# Editing a minibinder against a lipoyl-binding domain

A surface built from short strands and loops poses a mixed chemical problem: greasy side chains need covering, while the backbone groups and charges between them need partners if they are to give up water. The target here was such a surface, on a lipoyl-binding domain-containing protein from Pediococcus, and the binder was a 79-residue helical minibinder.

Target sequence: MKIDEVFKIMQRLEDYPYNEIDIEIEGLKLHVNKNGQKETDNVELDDDDVITSPMVGIIHINDNIQEGTTVTKGQVLGQIESMKLFNDLKAPQDGEIKKIHVEDGTGIQFGEPIFTITGAK

Starting binder: SNAIYFPPNGKNGEESYKIQSEPMKEYLKSGQVSAEDALEYIKMIKAFTKKAKKTGSKNYEYQKKLYESHQKAYDEVMQ

The two are predicted to dock like this:
């Protein structure tokens, strides 16, 4: 599956009445998150997730975010400034900030680790 | 479980460097971003590309393409 097709799918999914859809790529099957009844089988897998920068820019970390902070999915953790425009950086899942890899106000590259979060479970 | 989210970070794409440069191109055309601000952004990308080369980072080839894509987009608008 081409990357362009993946991004087009994301844009189309925003128009759906559902809140979230998880997609698995590499020729594996698609996991569609069901309406309000998400019974996940991710019971024992490492819940740590690394939140990486979606773009080159200057990271601005919200004052209330530090190692040990509990976060919820969709919570704005900070912003990435590029060309004097600000782009929200949001938590991809519930969890706790385990590690902050960058300093507030510094330049970061595409794909650079910013946070490691543990799952809330 | 092996779920892939569609994060705005674009980490799942071979050609995400093209996706990253298209917003800058559109912002330049519309005047939302000044040429000066776009050049400063390109300078930042260039600096990361130079750092990746010096450190032998496996990200070097991607950073180089990201820089080239942004420079090309800038040149296409500002010719």
């Amino acid at each position: 599956m081409k990357i362009d097709e993946v991004f087009k799918i994301m844009q189309r999914l925003e128009d759906y009445p559902y809140n979230e859809i998880d997609i698995e790529i590499e020729g594996l099957k698609l996991h569609v998150n069901k309406n309000g009844q998400k019974e996940t089988d991710n019971v024992e897998l490492d819940d740590d997730d690394v939140i990486t920068s979606p773009m080159v820019g200057i990271i601005h970390i919200n004052d209330n975010i530090q190692e040990g902070t509990t976060v919820t999915k969709g919570q704005v953790l900070g912003q990435i400034e590029s060309m004097k425009l600000f782009n929200d950086l949001k938590a991809p899942q519930d969890g706790e900030i385990k590690k902050i890899h960058v300093e507030d106000g510094t330049g970061i590259q595409f794909g650079e680790p910013i946070f490691t979060i543990t799952g809330a479970k | 479980s092996n779920a892939i989210y569609f994060p705005p970070n674009g980490k799942n794409g071979e050609e995400s460097y093209k996706i990253q440069s298209e917003p800058m191109k559109e912002y330049l055309k519309s005047g939302q971003v000044s040429a000066e601000d776009a050049l400063e952004y390109i300078k930042m990308i260039k600096a990361f590309t130079k750092k990746a080369k010096k450190t032998g980072s496996k990200n070097y080839e991607y950073q180089k393409k990201l820089y080239e894509s942004h420079q090309k987009a800038y040149d296409e608008v500002m010719q």

All structures and outcomes were computed, each effect coming from a comparison of interface scores for predicted complexes rather than from experiment.

At the start, the binder's second helix laid Y41, M44, I45 and F48 around target V56, with Y41 also hydrogen bonding to that residue's backbone. Binder M24, Y27, V33 and D37 met the target stretch from M83 to L85, and binder Q20 and Y62 touched target F110. Each trial was compared with the parent, the best design at that point.

## Trial 1: N12R

N12R was predicted to be tolerated, and the parent was kept. The asparagine, in the first helix, had no lasting contact with the target. Arginine reached farther but only grazed target F110, apparently too little to matter.

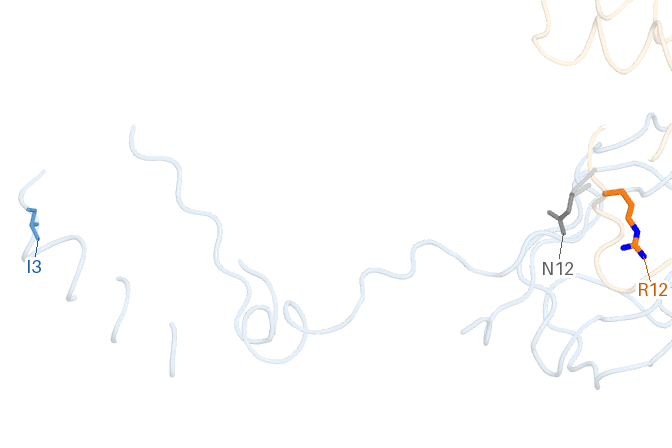
N12R near target I3, with the old side chain gray, the new one orange and target residues blue. In every panel, a dashed line is a polar contact in that particular model; the text counts only contacts that most of the models share.

## Trial 2: F6I

F6I came out level with the parent and was not adopted. The phenylalanine sat in the N-terminal loop without a steady partner, so removing its ring sacrificed no established contact. Isoleucine merely brushed target F110.

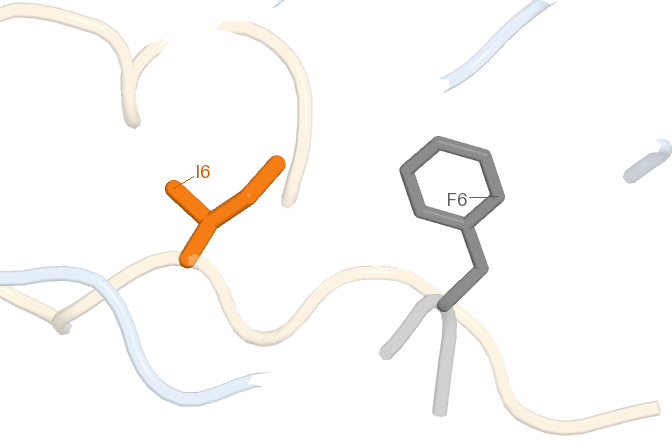
F6I, with the old binder overlaid on the new pose and no target residue close enough to draw.

## Trial 3: Q63H

Q63H outperformed the parent in silico by a wide margin and became the new parent. In the third helix, glutamine had only skimmed target Q109 and F110. Histidine rested against both and hydrogen bonded to the F110 backbone. As the binder resettled, its N59 also met target F110 and its L66 reached target V56.

Imidazole combines a flat packing face with hydrogen-bonding nitrogens, and it is less flexible than a glutamine side chain. That combination plausibly suited a spot where an aromatic ring lay beside an accessible backbone group.

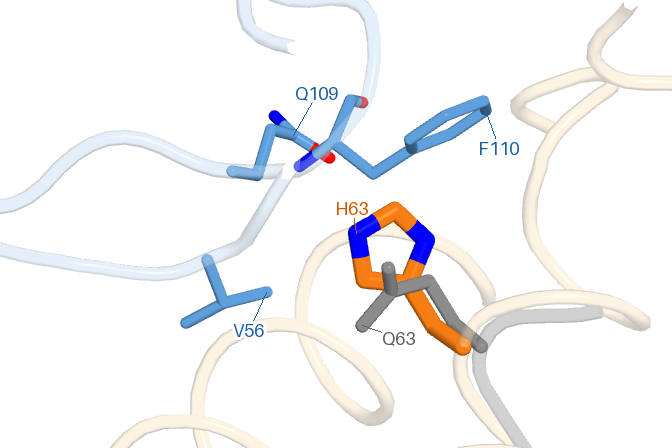
Q63H beside target V56, Q109 and F110, with the old binder overlaid on the new pose.

## Trial 4: E22Q

E22Q was predicted to be damaging and was discarded. Neither residue at this first-helix position held a contact with the target, although the binder moved and its L66 left target V56. Removing the charge may have acted indirectly, but the local contacts offered no explanation.

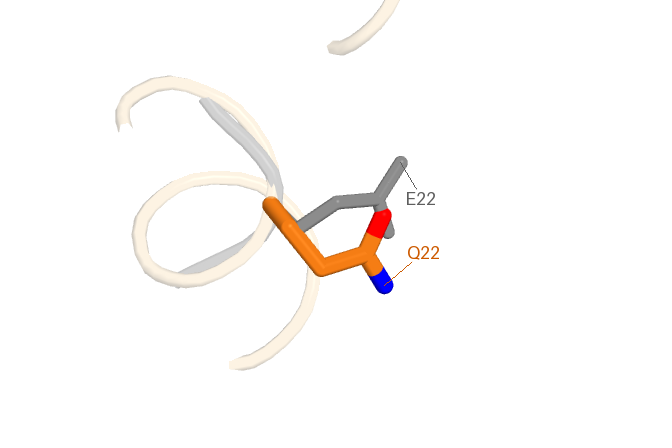
E22Q, with no target residue near enough to draw.

## Trial 5: P8M/D37N/F48H

P8M/D37N/F48H fell far behind in the prediction and was rejected. The binder took up a different pose, in which loop residue M8 just reached target V50. In the second helix, N37 kept target K84 but lost M83, while H48 kept target V56 and Q109 but lost G107 and I108.

Neutralizing an acid beside a lysine and putting a smaller, polar ring on a hydrophobic patch could each have been costly. Their effects could not be separated.

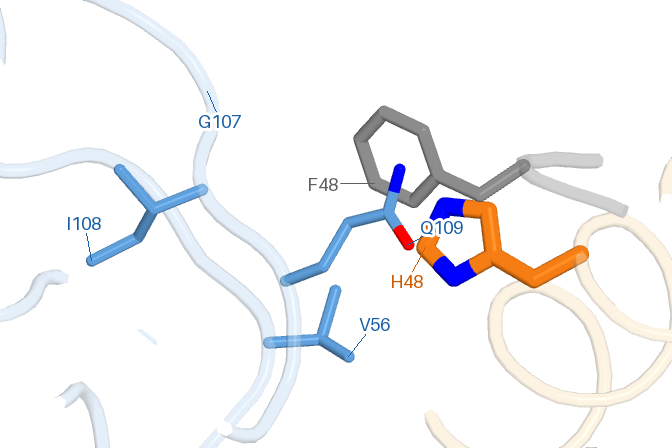
F48H with target V56, G107, I108 and Q109.

## Trial 6: A3M/Y17W/Y27N

A3M/Y17W/Y27N scored about the same as the parent, which stayed. Unlike alanine, M3 in the N-terminal loop lay against target N87 and bonded to it through the backbone. In the first helix, position 17 remained out of contact, and N27 kept only a trace of the tyrosine's contact with target L85. A gain and a loss may have cancelled, or both may have been minor.

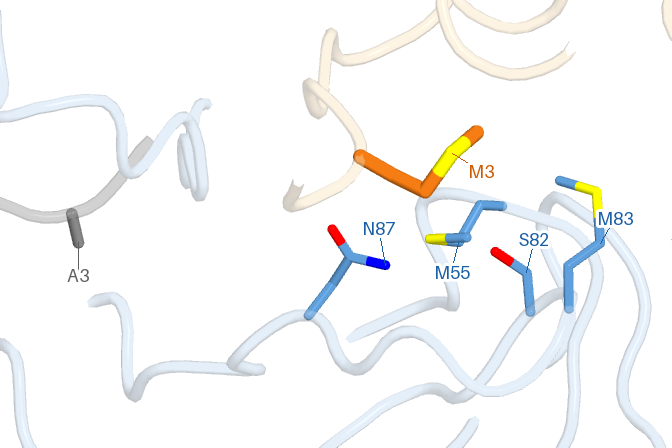
A3M near target M55, S82, M83 and N87, with the old binder overlaid on the new pose.

## Trial 7: Y5R/Y17H/D37E

Y5R/Y17H/D37E was expected to be a much weaker binder and was dropped. Loop residue Y5 had no steady partner in this parent, and R5 scarcely reached target N87. Position 17 again touched nothing. The clearest loss was at binder position 37, where glutamate made only glancing contact with target M83 and K84. Since the charge was conserved, side-chain length may have mattered, though the edit was not tested alone.

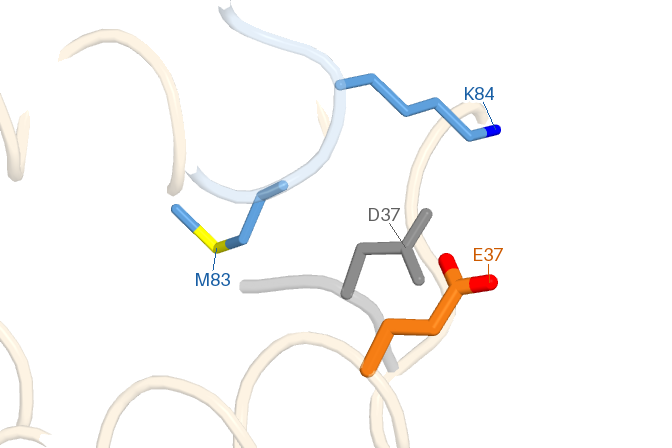
D37E beside target M83 and K84.

## Trial 8: N2D

N2D was neutral in the prediction and was not retained. Near the binder's N-terminus, an uninvolved asparagine became an aspartate that skirted target F86 and N87. Neither offered a positive charge to pair with the new carboxylate.

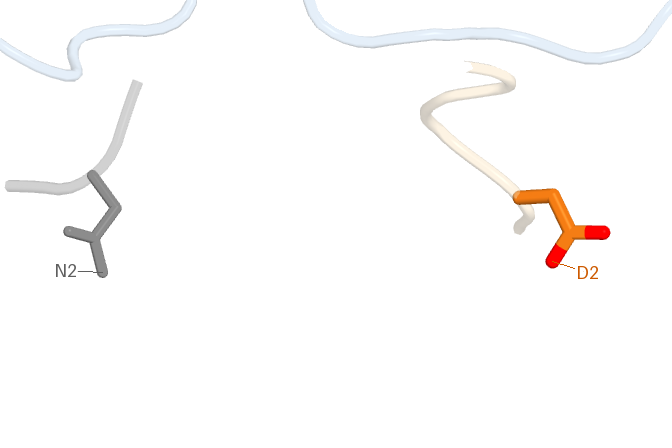
N2D, with the old binder overlaid on the new pose and no target residue within drawing range.

## Trial 9: P7E/E15K/Y41W

P7E/E15K/Y41W was far inferior by the score and was set aside. The variant could not be placed reliably on the target, so its contacts were unknown. In the parent, loop residue P7 and first-helix E15 had no steady partners, whereas Y41 fitted against target V56, S82 and M83 and bonded to the V56 backbone. Tryptophan is bulkier and lacks the hydroxyl, which made Y41W the likeliest cause, though an unproven one.

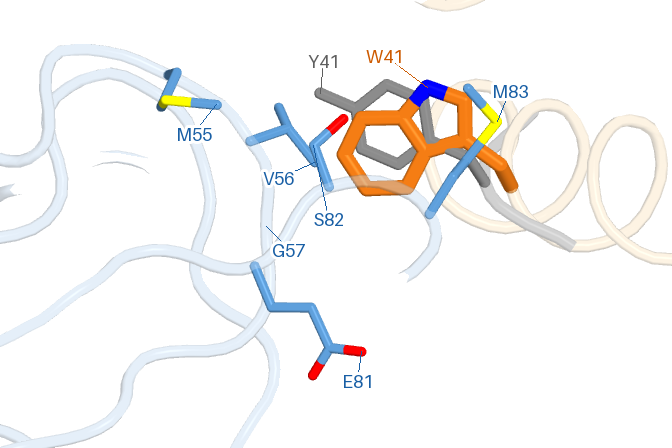
Y41W among target residues including V56, S82 and M83.

## Trial 10: P7N

P7N made no appreciable difference in silico, and the parent stood. Neither proline nor asparagine engaged the target from this loop position, suggesting that this parent did not depend on proline's rigidity there.

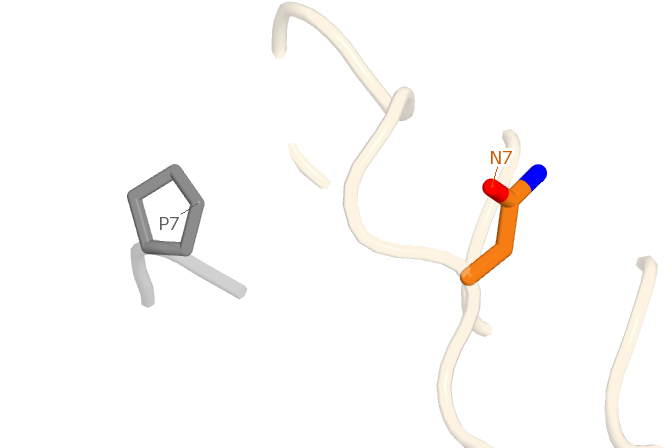
P7N, with the old binder overlaid on the new pose and no target residue close enough to show.

## Trial 11: F6P/P8A/H63Q

F6P/P8A/H63Q underperformed in silico and was not kept. The two loop positions were out of contact before and after. Restoring glutamine at binder position 63 removed the backbone hydrogen bond to target F110 and left only light touches on target V56, Q109 and F110. The supporting contacts of binder N59 and L66 vanished too. This mirrored trial 3 and pointed to the lost histidine, although the loop edits may have contributed.

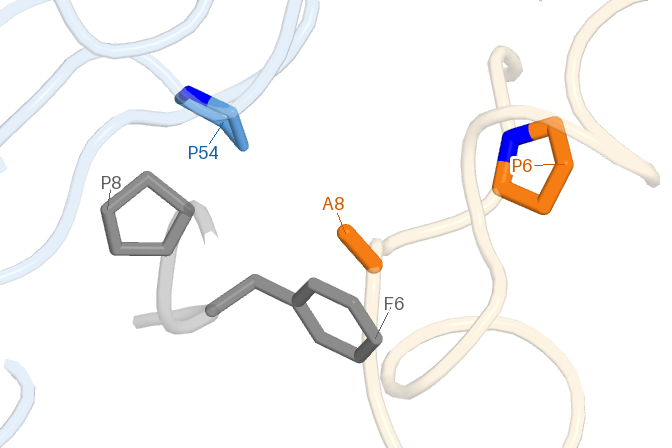
F6P/P8A near target P54, with the old binder overlaid on the new pose.

## Trial 12: S1N

S1N was predicted to be tolerated, without displacing the parent. The terminal serine had no steady partner, and asparagine only brushed target F86. A small polar group at a chain end probably buried little surface either way.

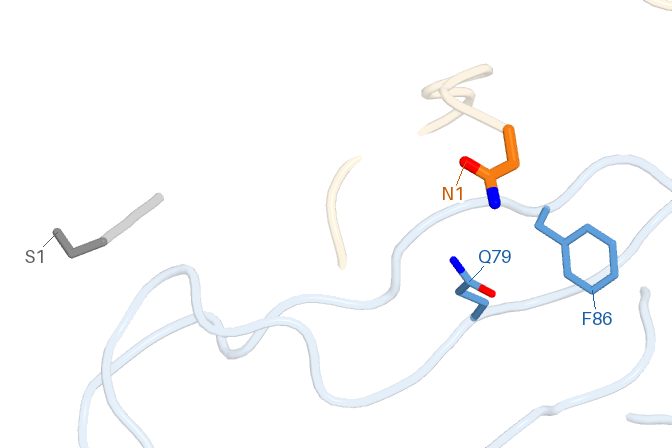
S1N near target Q79 and F86, with the old binder overlaid on the new pose.

## Trial 13: A3G/N59Y/Y62F

A3G/N59Y/Y62F came out ahead in the prediction, and all three edits passed into the new parent. In the loop before the third helix, Y59 covered target F110 and G111, where asparagine had reached only F110. Binder F62 kept the tyrosine's contact with target F110, and G3 lightly touched target F86 and N87. In the adjusted pose, binder Q20 regained a hydrogen bond to the backbone of target P54 that the starting design had made.

Glycine has no side chain, so a ring can lie close against it. The wider coverage by Y59 was therefore a reasonable explanation, but no edit was isolated.

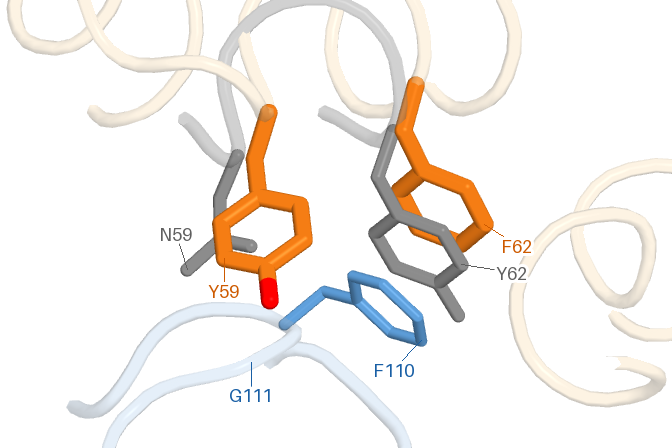
N59Y/Y62F beside target F110 and G111, with the old binder overlaid on the new pose.

## Trial 14: P7L/E26F/F48L

P7L/E26F/F48L was predicted to be severely damaging and was discarded. Binder P7 now lay against target Y18, and leucine exchanged that contact for target E20. First-helix F26 found target M1, E5 and I9, binder E22 formed a salt bridge with target R12, and binder P8 met target P54 as F6 left it.

Binder L48 held target V56 and Q109, adding a backbone hydrogen bond to the latter, but lost G107 and I108 just as histidine had. The new peripheral contacts apparently could not offset the losses, which may have centred on the missing phenyl ring.

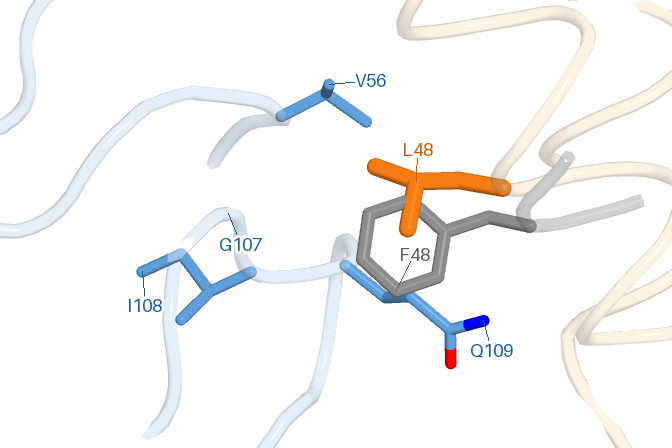
F48L with target V56, G107, I108 and Q109.

## Trial 15: P8A

P8A finished even with the parent in silico and was not taken forward. The loop proline had rested on target I51, whereas alanine only grazed target P54, from which binder F6 withdrew. These N-terminal contacts therefore seemed to contribute little.

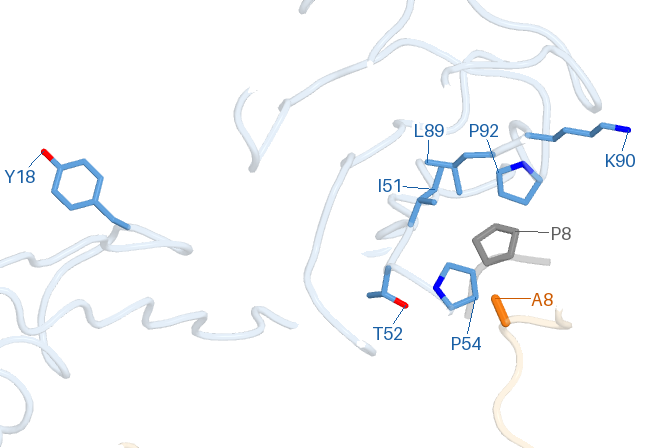
P8A near target residues including I51, T52 and P54, with the surrounding Y18 and P92 also drawn.

## Trial 16: D37Y

D37Y was expected to be a far weaker binder, so the parent remained. In this parent the aspartate touched target M83 and K84 and formed a salt bridge with the lysine. Tyrosine kept only M83, and binder V33 lost target L85. New contacts from binder Q20, P23 and Y41, to target M55, L85 and S82 respectively, did not compensate.

This single edit isolated position 37. Together with the asparagine and glutamate variants, it suggested that both negative charge and short reach suited the site.

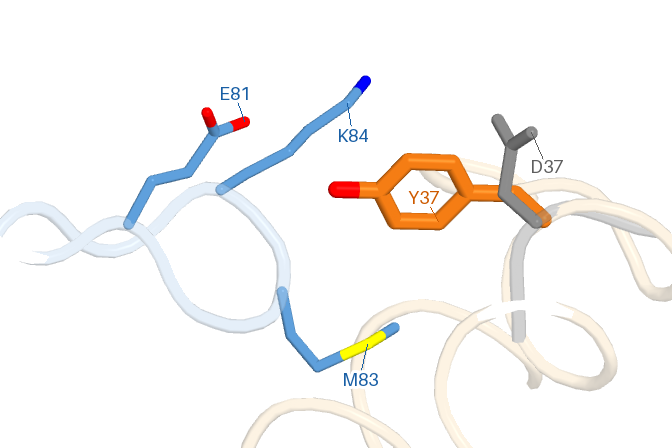
D37Y beside target E81, M83 and K84, with the old binder overlaid on the new pose.

## Trial 17: Y59F

Y59F was about equal to the parent by the score, and tyrosine was kept. Phenylalanine covered target F110 and G111 from the same loop position, implying that the hydroxyl added little to what the ring provided.

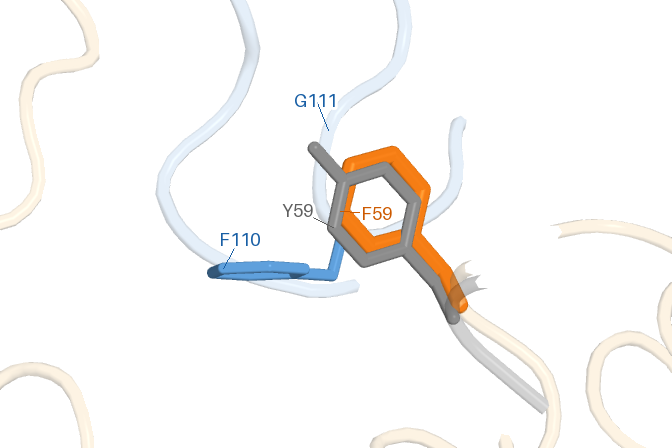
Y59F against target F110 and G111, with the old binder overlaid on the new pose.

## Trial 18: V33L/F48I/H63L

V33L/F48I/H63L underperformed heavily in silico and was rejected. No dependable binding arrangement emerged. The edits enlarged a loop valine that had fitted against target M83 and L85, removed the ring spanning target V56 and G107 to Q109, and replaced the histidine bonded to target F110. All three new side chains were hydrophobic, so greasiness alone seemed insufficient, but the blame could not be apportioned.

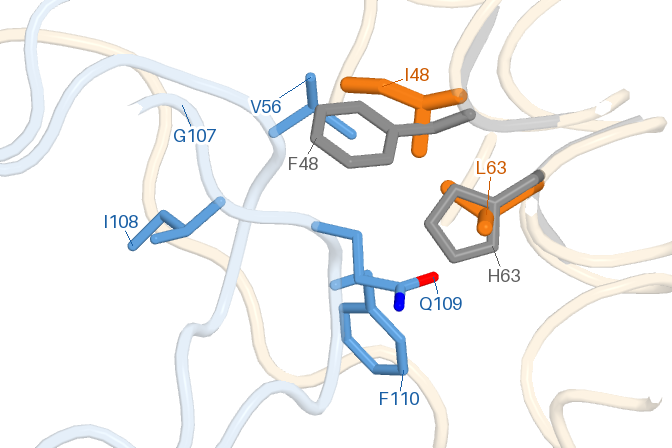
F48I/H63L with target V56 and G107 to F110, the variant overlaid on the earlier design's pose.

## Trial 19: G3Y/Q32Y/A38W

G3Y/Q32Y/A38W came out far behind in the prediction and was not adopted. Loop residue Y3 and second-helix W38 turned faint contacts with target F86 and M83, respectively, into fuller ones. Y32, at a previously uninvolved loop position, grazed target L85. Binder I4 gained target L85, and binder F6 moved from target P54 to N87. The added contacts did not explain the decline, though crowding by three large rings was possible.

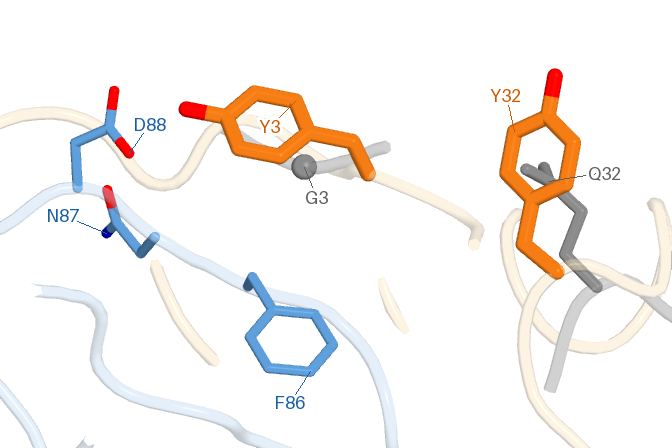
G3Y/Q32Y near target F86, N87 and D88, with the old binder overlaid on the new pose.

## The resulting design

The best design was that of trial 13, carrying A3G/N59Y/Y62F/Q63H. It was far superior to the start by the score, and its interface was predicted with confidence.

Final binder: SNGIYFPPNGKNGEESYKIQSEPMKEYLKSGQVSAEDALEYIKMIKAFTKKAKKTGSKYYEFHKKLYESHQKAYDEVMQ

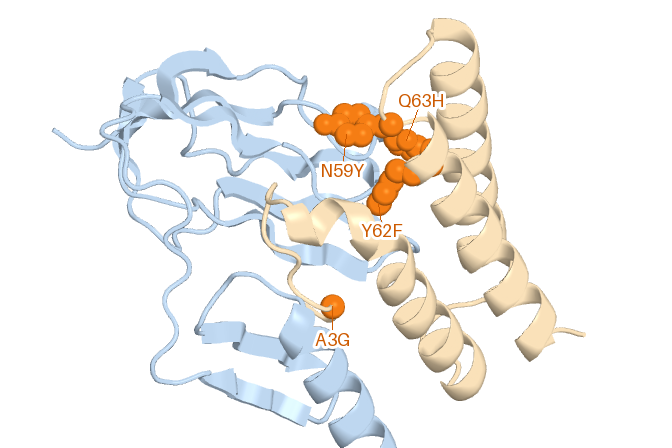
The final complex, with the target pale blue, the binder pale orange and side chains that differ from the start as orange spheres.

## What the target wants from a binder

The predictions favored hydrophobic cover over target V56, supplied by binder Y41, M44, I45, F48 and L66. Tyrosine at 41 added a backbone hydrogen bond, and phenylalanine at 48 reached target G107 and I108. Every variant replacing either ring fared much worse, although always alongside other edits.

Around target F110, the predictions favored histidine at binder position 63, the best-supported gain, with aromatic neighbours at 59 and 62. Tyrosine and phenylalanine served equally at 59. At target K84 they favored a short acid, binder D37, with M24, Y27 and V33 covering the adjacent target M83 and L85.

The changes to avoid were lengthening or neutralizing D37, losing the ring or hydrogen bond of H63, and crowding several large aromatics onto the rim. Neutralizing binder E22 was also disfavored, for unclear reasons. The N-terminal loop tolerated several single edits, but light contacts there brought no predicted benefit.